# Shaping a Minibinder for a DUF6493 Family Protein

A phenylalanine on one helix of the target, a DUF6493 family protein from Capnocytophaga sputigena, meets two helices of a 90-residue minibinder. All structures and outcomes here are computed, and none is measured.

Target: SDADTQRNLREPLQLLLEYDLPVHHGGWIFVGMALLHDKKETRDLAAEYILRAISCDEDLSYLQHFLAEILAQKLTPINRFVEFLDMPTRDPKIKAFQKGVVEAYLPLAEKQDKKPTNHKKLTNWLIS

Starting binder: MSEELIEEVRKLVEKYFHPLFDIYTDKKYKSAKELNEEFSPEKIKEFLKELKEIAENSGKTEEEVFELFLDIAREDFLDFLEEIIEKKKQ

The predicted pose of the binder on its target:
Amino acid sequence: SDADTQRNLREPLQLLLEYDLPVHHGGWIFVGMALLHDKKETRDLAAEYILRAISCDEDLSYLQHFLAEILAQKLTPINRFVEFLDMPTRDPKIKAFQKGVVEAYLPLAEKQDKKPTNHKKLTNWLIS
Amino acid sequence: MSEELIEEVRKLVEKYFHPLFDIYTDKKYKSAKELNEEFSPEKIKEFLKELKEIAENSGKTEEEVFELFLDIAREDFLDFLEEIIEKKKQ
Repeated sequence: SDADTQRNLREPLQLLLEYDLPVHHGGWIFVGMALLHDKKETRDLAAEYILRAISCDEDLSYLQHFLAEILAQKLTPINRFVEFLDMPTRDPKIKAFQKGVVEAYLPLAEKQDKKPTNHKKLTNWLIS
Repeated sequence: MSEELIEEVRKLVEKYFHPLFDIYTDKKYKSAKELNEEFSPEKIKEFLKELKEIAENSGKTEEEVFELFLDIAREDFLDFLEEIIEKKKQ
């Protein structure tokens, strides 16, 4: 097939990084995709996106709110997000971003009639 | 997957996600501030409400509809990136 039909061979986050495009544009949907797919390469690219944006002093609050809403609305398995929280990285900037997501999630979850199944995992993660 | 469901989800992508796809025009990227205004918590809530309505009308779960939204949005965003990459090579 031609280049148009082979576009699925490239991940959106990989293309952003490969061509040095601003990753904050359009990136929130693809970080969400990374959290929905049990795929190490996509999670690594999402981490690279977050580090690059933070290094440029970019405000990622929209992404944190989006992820928090998705978690509160049960649109993603919390287990996949917990795996993102447990990524083998020592970068405190990634941990601060992750903490911001969980902190935004808590008041949204309080508004839900029924909490997500793994709600306690997120609250315990935040305390620890 | 019904053609009606796919078309409803495509409309959702066009309404909430395509404005993000127009971020690289006139040699200028939208700033993070502009993104926060376009994809505010209020806009996210509107998106989630419409997603829920599609799920209710189609008999699918919200998660199933959201997964379809992400698939369509990813393909549309890949088309957009390929166009920008082609222009940078010129």

Each trial makes substitutions in the baseline, the best binder so far.

## Trial 1: Leu48 to Gln

Q: Does predicted binding go up, go down or stay flat?

A: Down. Leu48, on helix 3, rests against target Glu69, and the glutamine variant cannot be placed reliably. A polar amide may cover the glutamate's carbon chain less well.

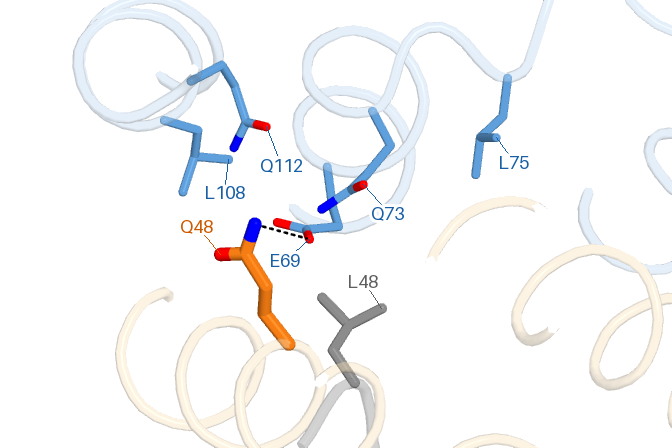
Leu48 to Gln near target Glu69 and Gln73, with the old side chain gray, the new orange and the target blue. Throughout, dashed lines are the polar contacts of just the one model drawn; the description keeps to bonds found in a majority of the models.

## Trial 2: Asn36 to Lys

Q: Does this raise, lower or preserve predicted binding?

A: It raises it, and becomes the baseline. Asn36, on helix 2, hydrogen-bonds to target Asp59 and the Tyr62 backbone, whereas lysine finds no consistent partner. Elsewhere, binder Tyr29 and Phe39 gain target His24 and Phe66 respectively, while other contacts lapse. Attraction to Asp59 may help, though these contacts do not show it.

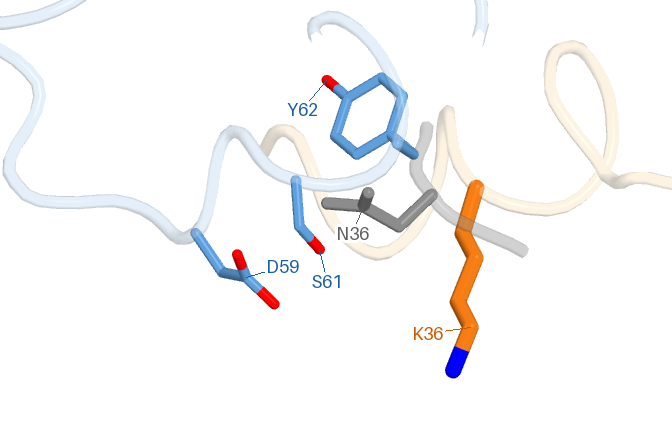
Asn36 to Lys near target Asp59 and Tyr62.

## Trial 3: Glu62 to Leu, Ile85 to Thr

Q: Good or bad for predicted binding?

A: Very bad, with no dependable pose. On helix 4, Glu62 only grazes the target, while Ile85 nestles against target Leu15, Tyr19 and Leu21. Polar threonine may suit that greasy patch poorly, but neither substitution is tested alone.

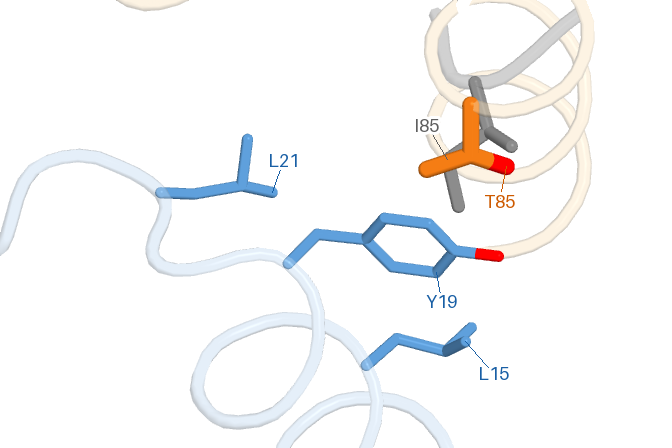
Ile85 to Thr near target Leu15, Tyr19 and Leu21.

## Trial 4: Glu63 to Asp, Leu70 to Phe

Q: What does this pair do to predicted binding?

A: It impairs it severely, leaving the pose uncertain. On helix 4, Glu63 lies against target Leu75 and Pro77, and Leu70 brushes target Met33. Aspartate may fall short, or phenylalanine may crowd the interface.

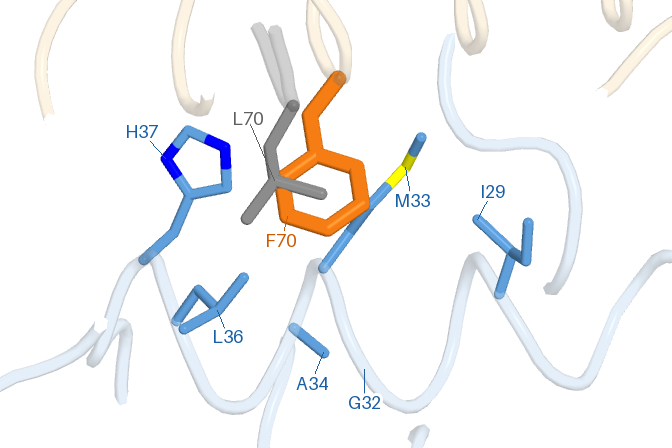
Leu70 to Phe near target Met33 and His37.

## Trial 5: Glu63 to Leu

Q: Is predicted binding up, down or flat?

A: Down. Leucine keeps target Leu75 but loses Pro77, although binder Lys36 gains target Tyr62. Glutamate's length and charge may suit this spot better than a branched hydrocarbon.

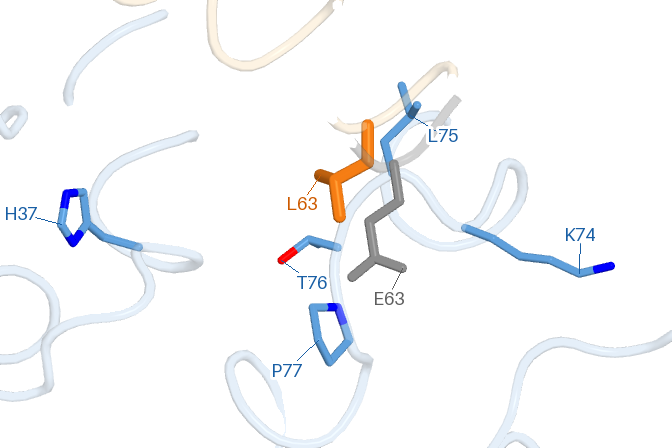
Glu63 to Leu near target Leu75 and Pro77.

## Trial 6: Leu48 to Glu, Leu70 to Gln

Q: Is predicted binding raised, lowered or preserved?

A: Sharply lowered, with no trustworthy pose. Leu48 contacts target Glu69 and Gln73, and Leu70 skims target Met33. Both become polar, and Glu48 could repel Glu69. This fits trial 1, though either substitution could contribute.

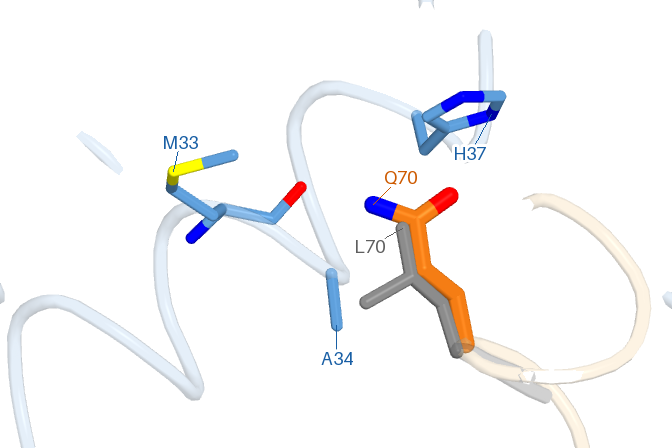
Leu70 to Gln, overlaid on the baseline pose, near target Met33, Ala34 and His37.

## Trial 7: Arg74 to Met, Leu78 to Ser

Q: Is this pair expected to be good or bad for binding?

A: Very good, and both join the baseline. On helix 4, position 74 trades target Leu9 for Pro12. Ser78 gives up leucine's contact with target Glu11, keeps Pro12 and hydrogen-bonds to the Arg10 backbone. On helix 1, Phe17 gains target Met33 and Phe66, and Phe21 gains target Phe30, while a few other contacts disappear. Together, a neutral and a smaller side chain may let the binder settle closer.

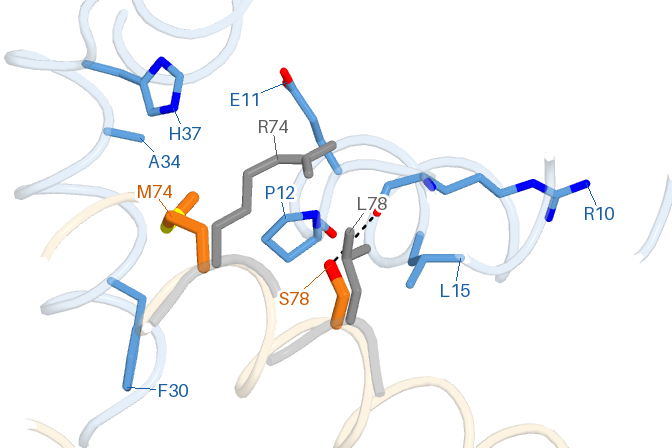
Arg74 to Met and Leu78 to Ser near target Arg10, Glu11 and Pro12.

## Trial 8: Tyr29 to Phe, Leu35 to Val

Q: How do these substitutions affect predicted binding?

A: They enhance it, and both are carried forward. Loop residue 29 sheds its hydroxyl, keeping target His24 but losing His25. On helix 2, Val35 meets target His25 and Tyr62, just as leucine does. The contacts do not explain the gain.

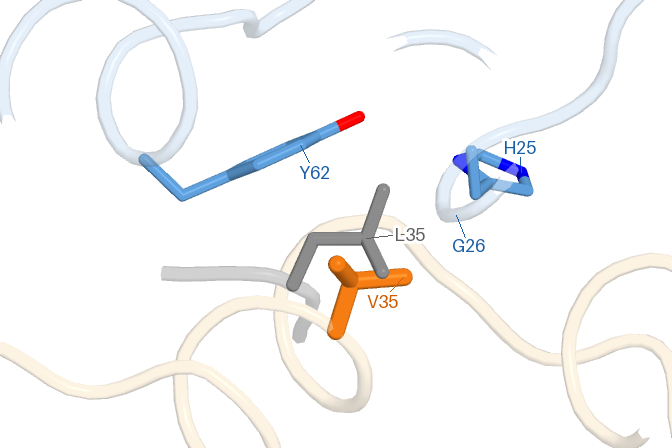
Leu35 to Val near target His25 and Tyr62.

## Trial 9: Leu20 to Tyr, Ala32 to Gln

Q: Up, down or flat for predicted binding?

A: Far down. On helix 1, Tyr20 adds target Gly26 and Phe30 to leucine's contact with Ile29. On helix 2, Gln32 keeps target His25 but loses Asp59. Binder Phe17 also loses target Phe66, so the added bulk may wedge the surfaces apart.

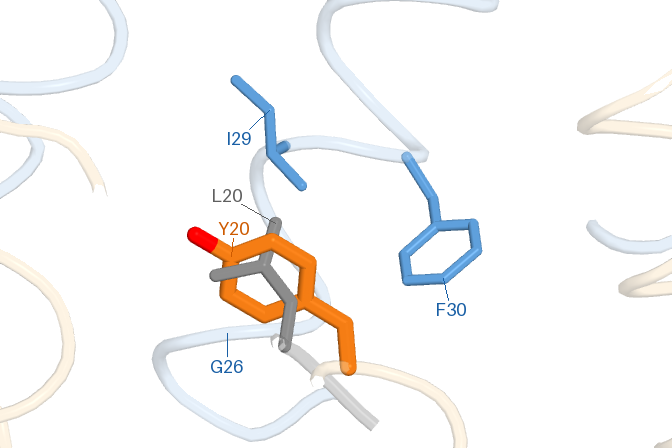
Leu20 to Tyr near target Gly26, Ile29 and Phe30.

## Trial 10: Ala32 to Ser

Q: Does serine raise, lower or preserve predicted binding?

A: It roughly preserves it, so the baseline stands. Serine stays against target Asp59 but loses His25. Being nearly as small as alanine probably makes it tolerable.

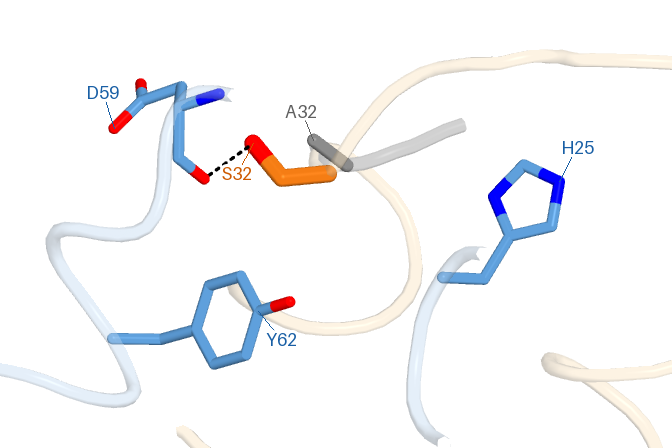
Ala32 to Ser near target His25 and Asp59.

## Trial 11: Glu75 to Ile

Q: Good or bad for modelled binding?

A: Neither, and the baseline keeps Glu75. This helix 4 glutamate has no regular target partner, while isoleucine reaches target Leu9. The new hydrophobic contact may be too peripheral to matter.

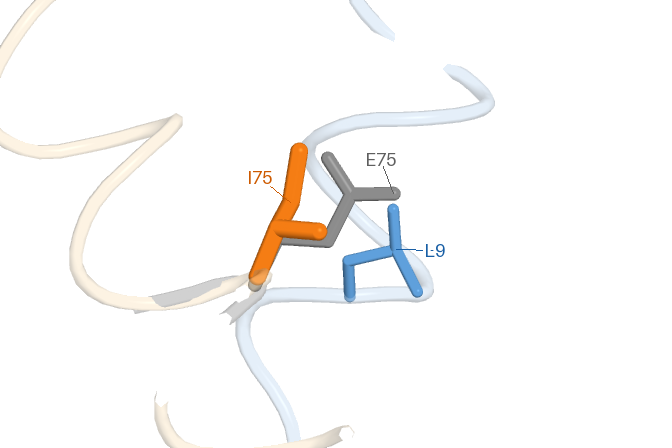
Glu75 to Ile near target Leu9.

## Trial 12: Ala32 to Glu, Phe66 to Lys

Q: What happens to predicted binding?

A: It is badly impaired, and the pose becomes unreliable. Ala32 adjoins target His25 and Asp59, and the latter could repel glutamate. Binder Phe66, on helix 4, covers target Ile70, Leu75 and Thr76, where lysine could bury a charge. Either could explain the loss.

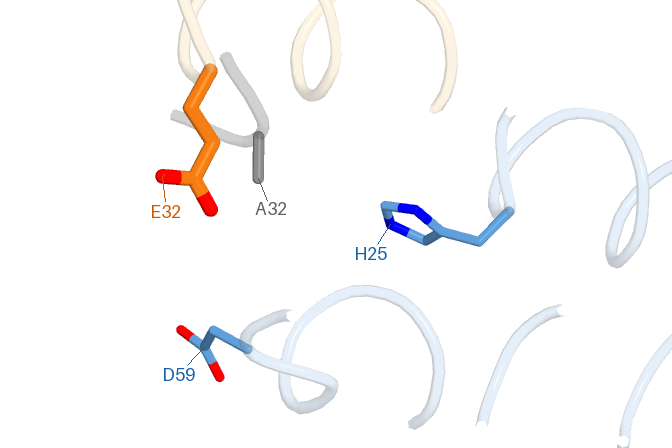
Ala32 to Glu near target His25 and Asp59.

## Trial 13: Lys52 to Glu, Glu63 to Asp

Q: Does predicted binding move up, move down or stay flat?

A: It moves far down. Lys52, on helix 3, hydrogen-bonds to target Gln73, a link glutamate cannot replace. Asp63 still meets target Leu75, but binder Phe29 and Phe47 lose target His24 and Phe66 respectively. The missing bond may matter, yet Asp63 also appears in trial 4's decline.

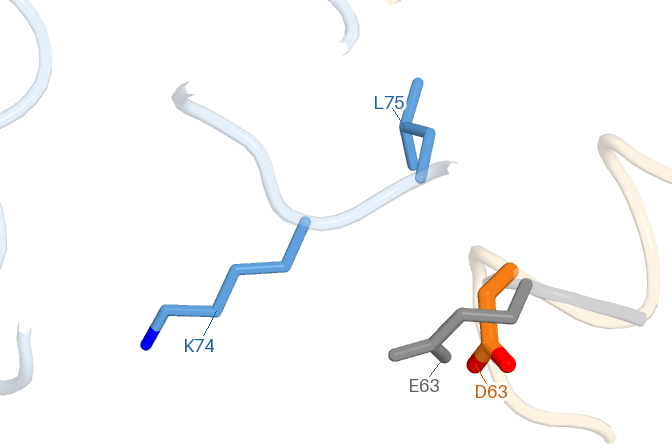
Glu63 to Asp near target Lys74 and Leu75.

## Trial 14: Glu82 to Tyr, Ile85 to Trp

Q: Do these rings raise, lower or preserve predicted binding?

A: They lower it. Late in helix 4, position 82 swaps a glancing contact with target Leu15 for one with Glu11. Trp85 keeps isoleucine's partners, target Leu15, Tyr19 and Leu21. The contacts leave the decline unexplained.

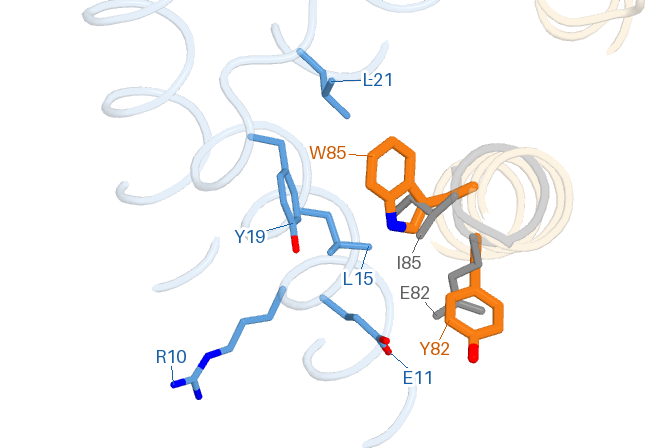
Ile85 to Trp and Glu82 to Tyr near target Glu11, Leu15, Tyr19 and Leu21.

## Trial 15: Phe69 to Trp

Q: Is tryptophan good or bad for predicted binding?

A: Very bad. Phe69, on helix 4, sits against target Met33, whereas tryptophan merely grazes target Ile29. Binder Phe17 also loses Met33, and Phe29 loses target His24. The larger ring probably disrupts a snug core.

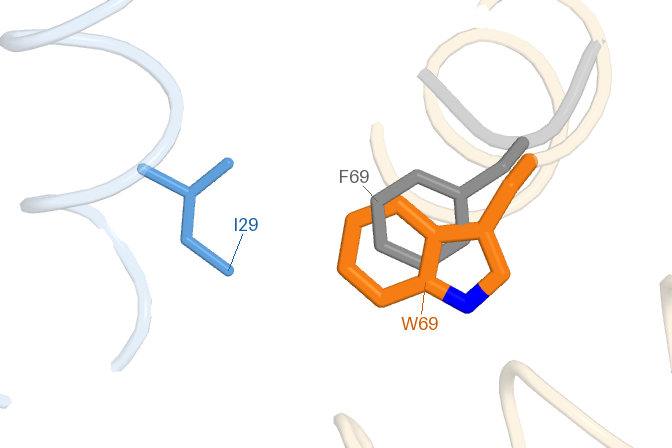
Phe69 to Trp near target Ile29, with the old binder overlaid on the new pose.

## Trial 16: Val35 to Met, Phe39 to Ile

Q: What effect on binding is predicted?

A: It is greatly impaired. Met35 adds target Ile29 to valine's contacts. Loop residue 39 keeps Ile29 but trades target Phe66 for Tyr62. Binder Phe17 and Phe47 also lose target Phe66, and Phe69 loses target Met33. The pair seems to unravel an aromatic cluster.

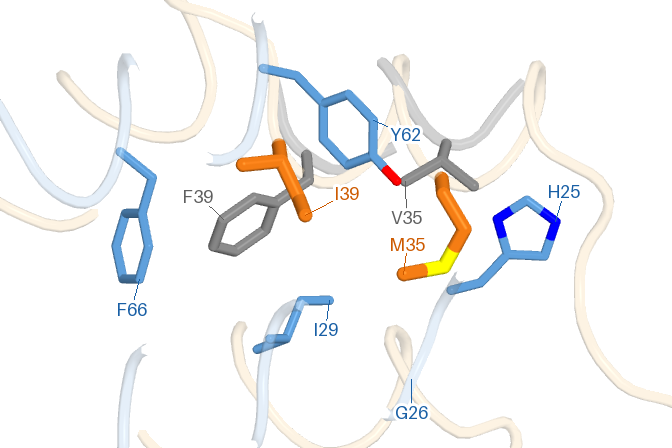
Val35 to Met and Phe39 to Ile near target His25, Ile29, Tyr62 and Phe66.

## What the target wants

The best design comes from trial 8 and carries Tyr29 to Phe, Leu35 to Val, Asn36 to Lys, Arg74 to Met and Leu78 to Ser. Its predicted binding is far better than the starting binder's, with a confidently modelled interface.

Final binder: MSEELIEEVRKLVEKYFHPLFDIYTDKKFKSAKEVKEEFSPEKIKEFLKELKEIAENSGKTEEEVFELFLDIAMEDFSDFLEEIIEKKKQ

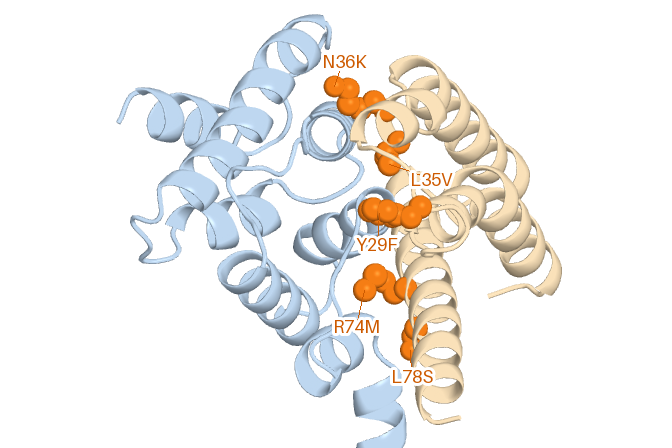
The final complex, with the target pale blue, the binder pale orange and the substituted side chains as orange spheres.

The predictions favor a hydrophobic core, with binder phenylalanines 17, 21, 39, 47, 69 and 77 spread over target Ile29, Phe30, Met33 and Phe66. Binder Phe66 covers target Ile70 and Leu75, while binder Leu81 and Ile85 cover the patch around target Leu15. Near target Pro12, the favored pairing is neutral Met74 with small, hydrogen-bonding Ser78.

Around this core, they favor leucine at binder position 48, glutamate at 63, a small residue at 32, and Phe29 together with Val35. Binder Lys36 forms a salt bridge with target Asp59 in the final model, and binder Lys52 hydrogen-bonds to target Gln73.

They disfavor tryptophan at binder position 69 and polar side chains at 48. On weaker evidence from paired substitutions, they also disfavor extra bulk at binder positions 20 and 32, charge at 66, and losing the ring at 39.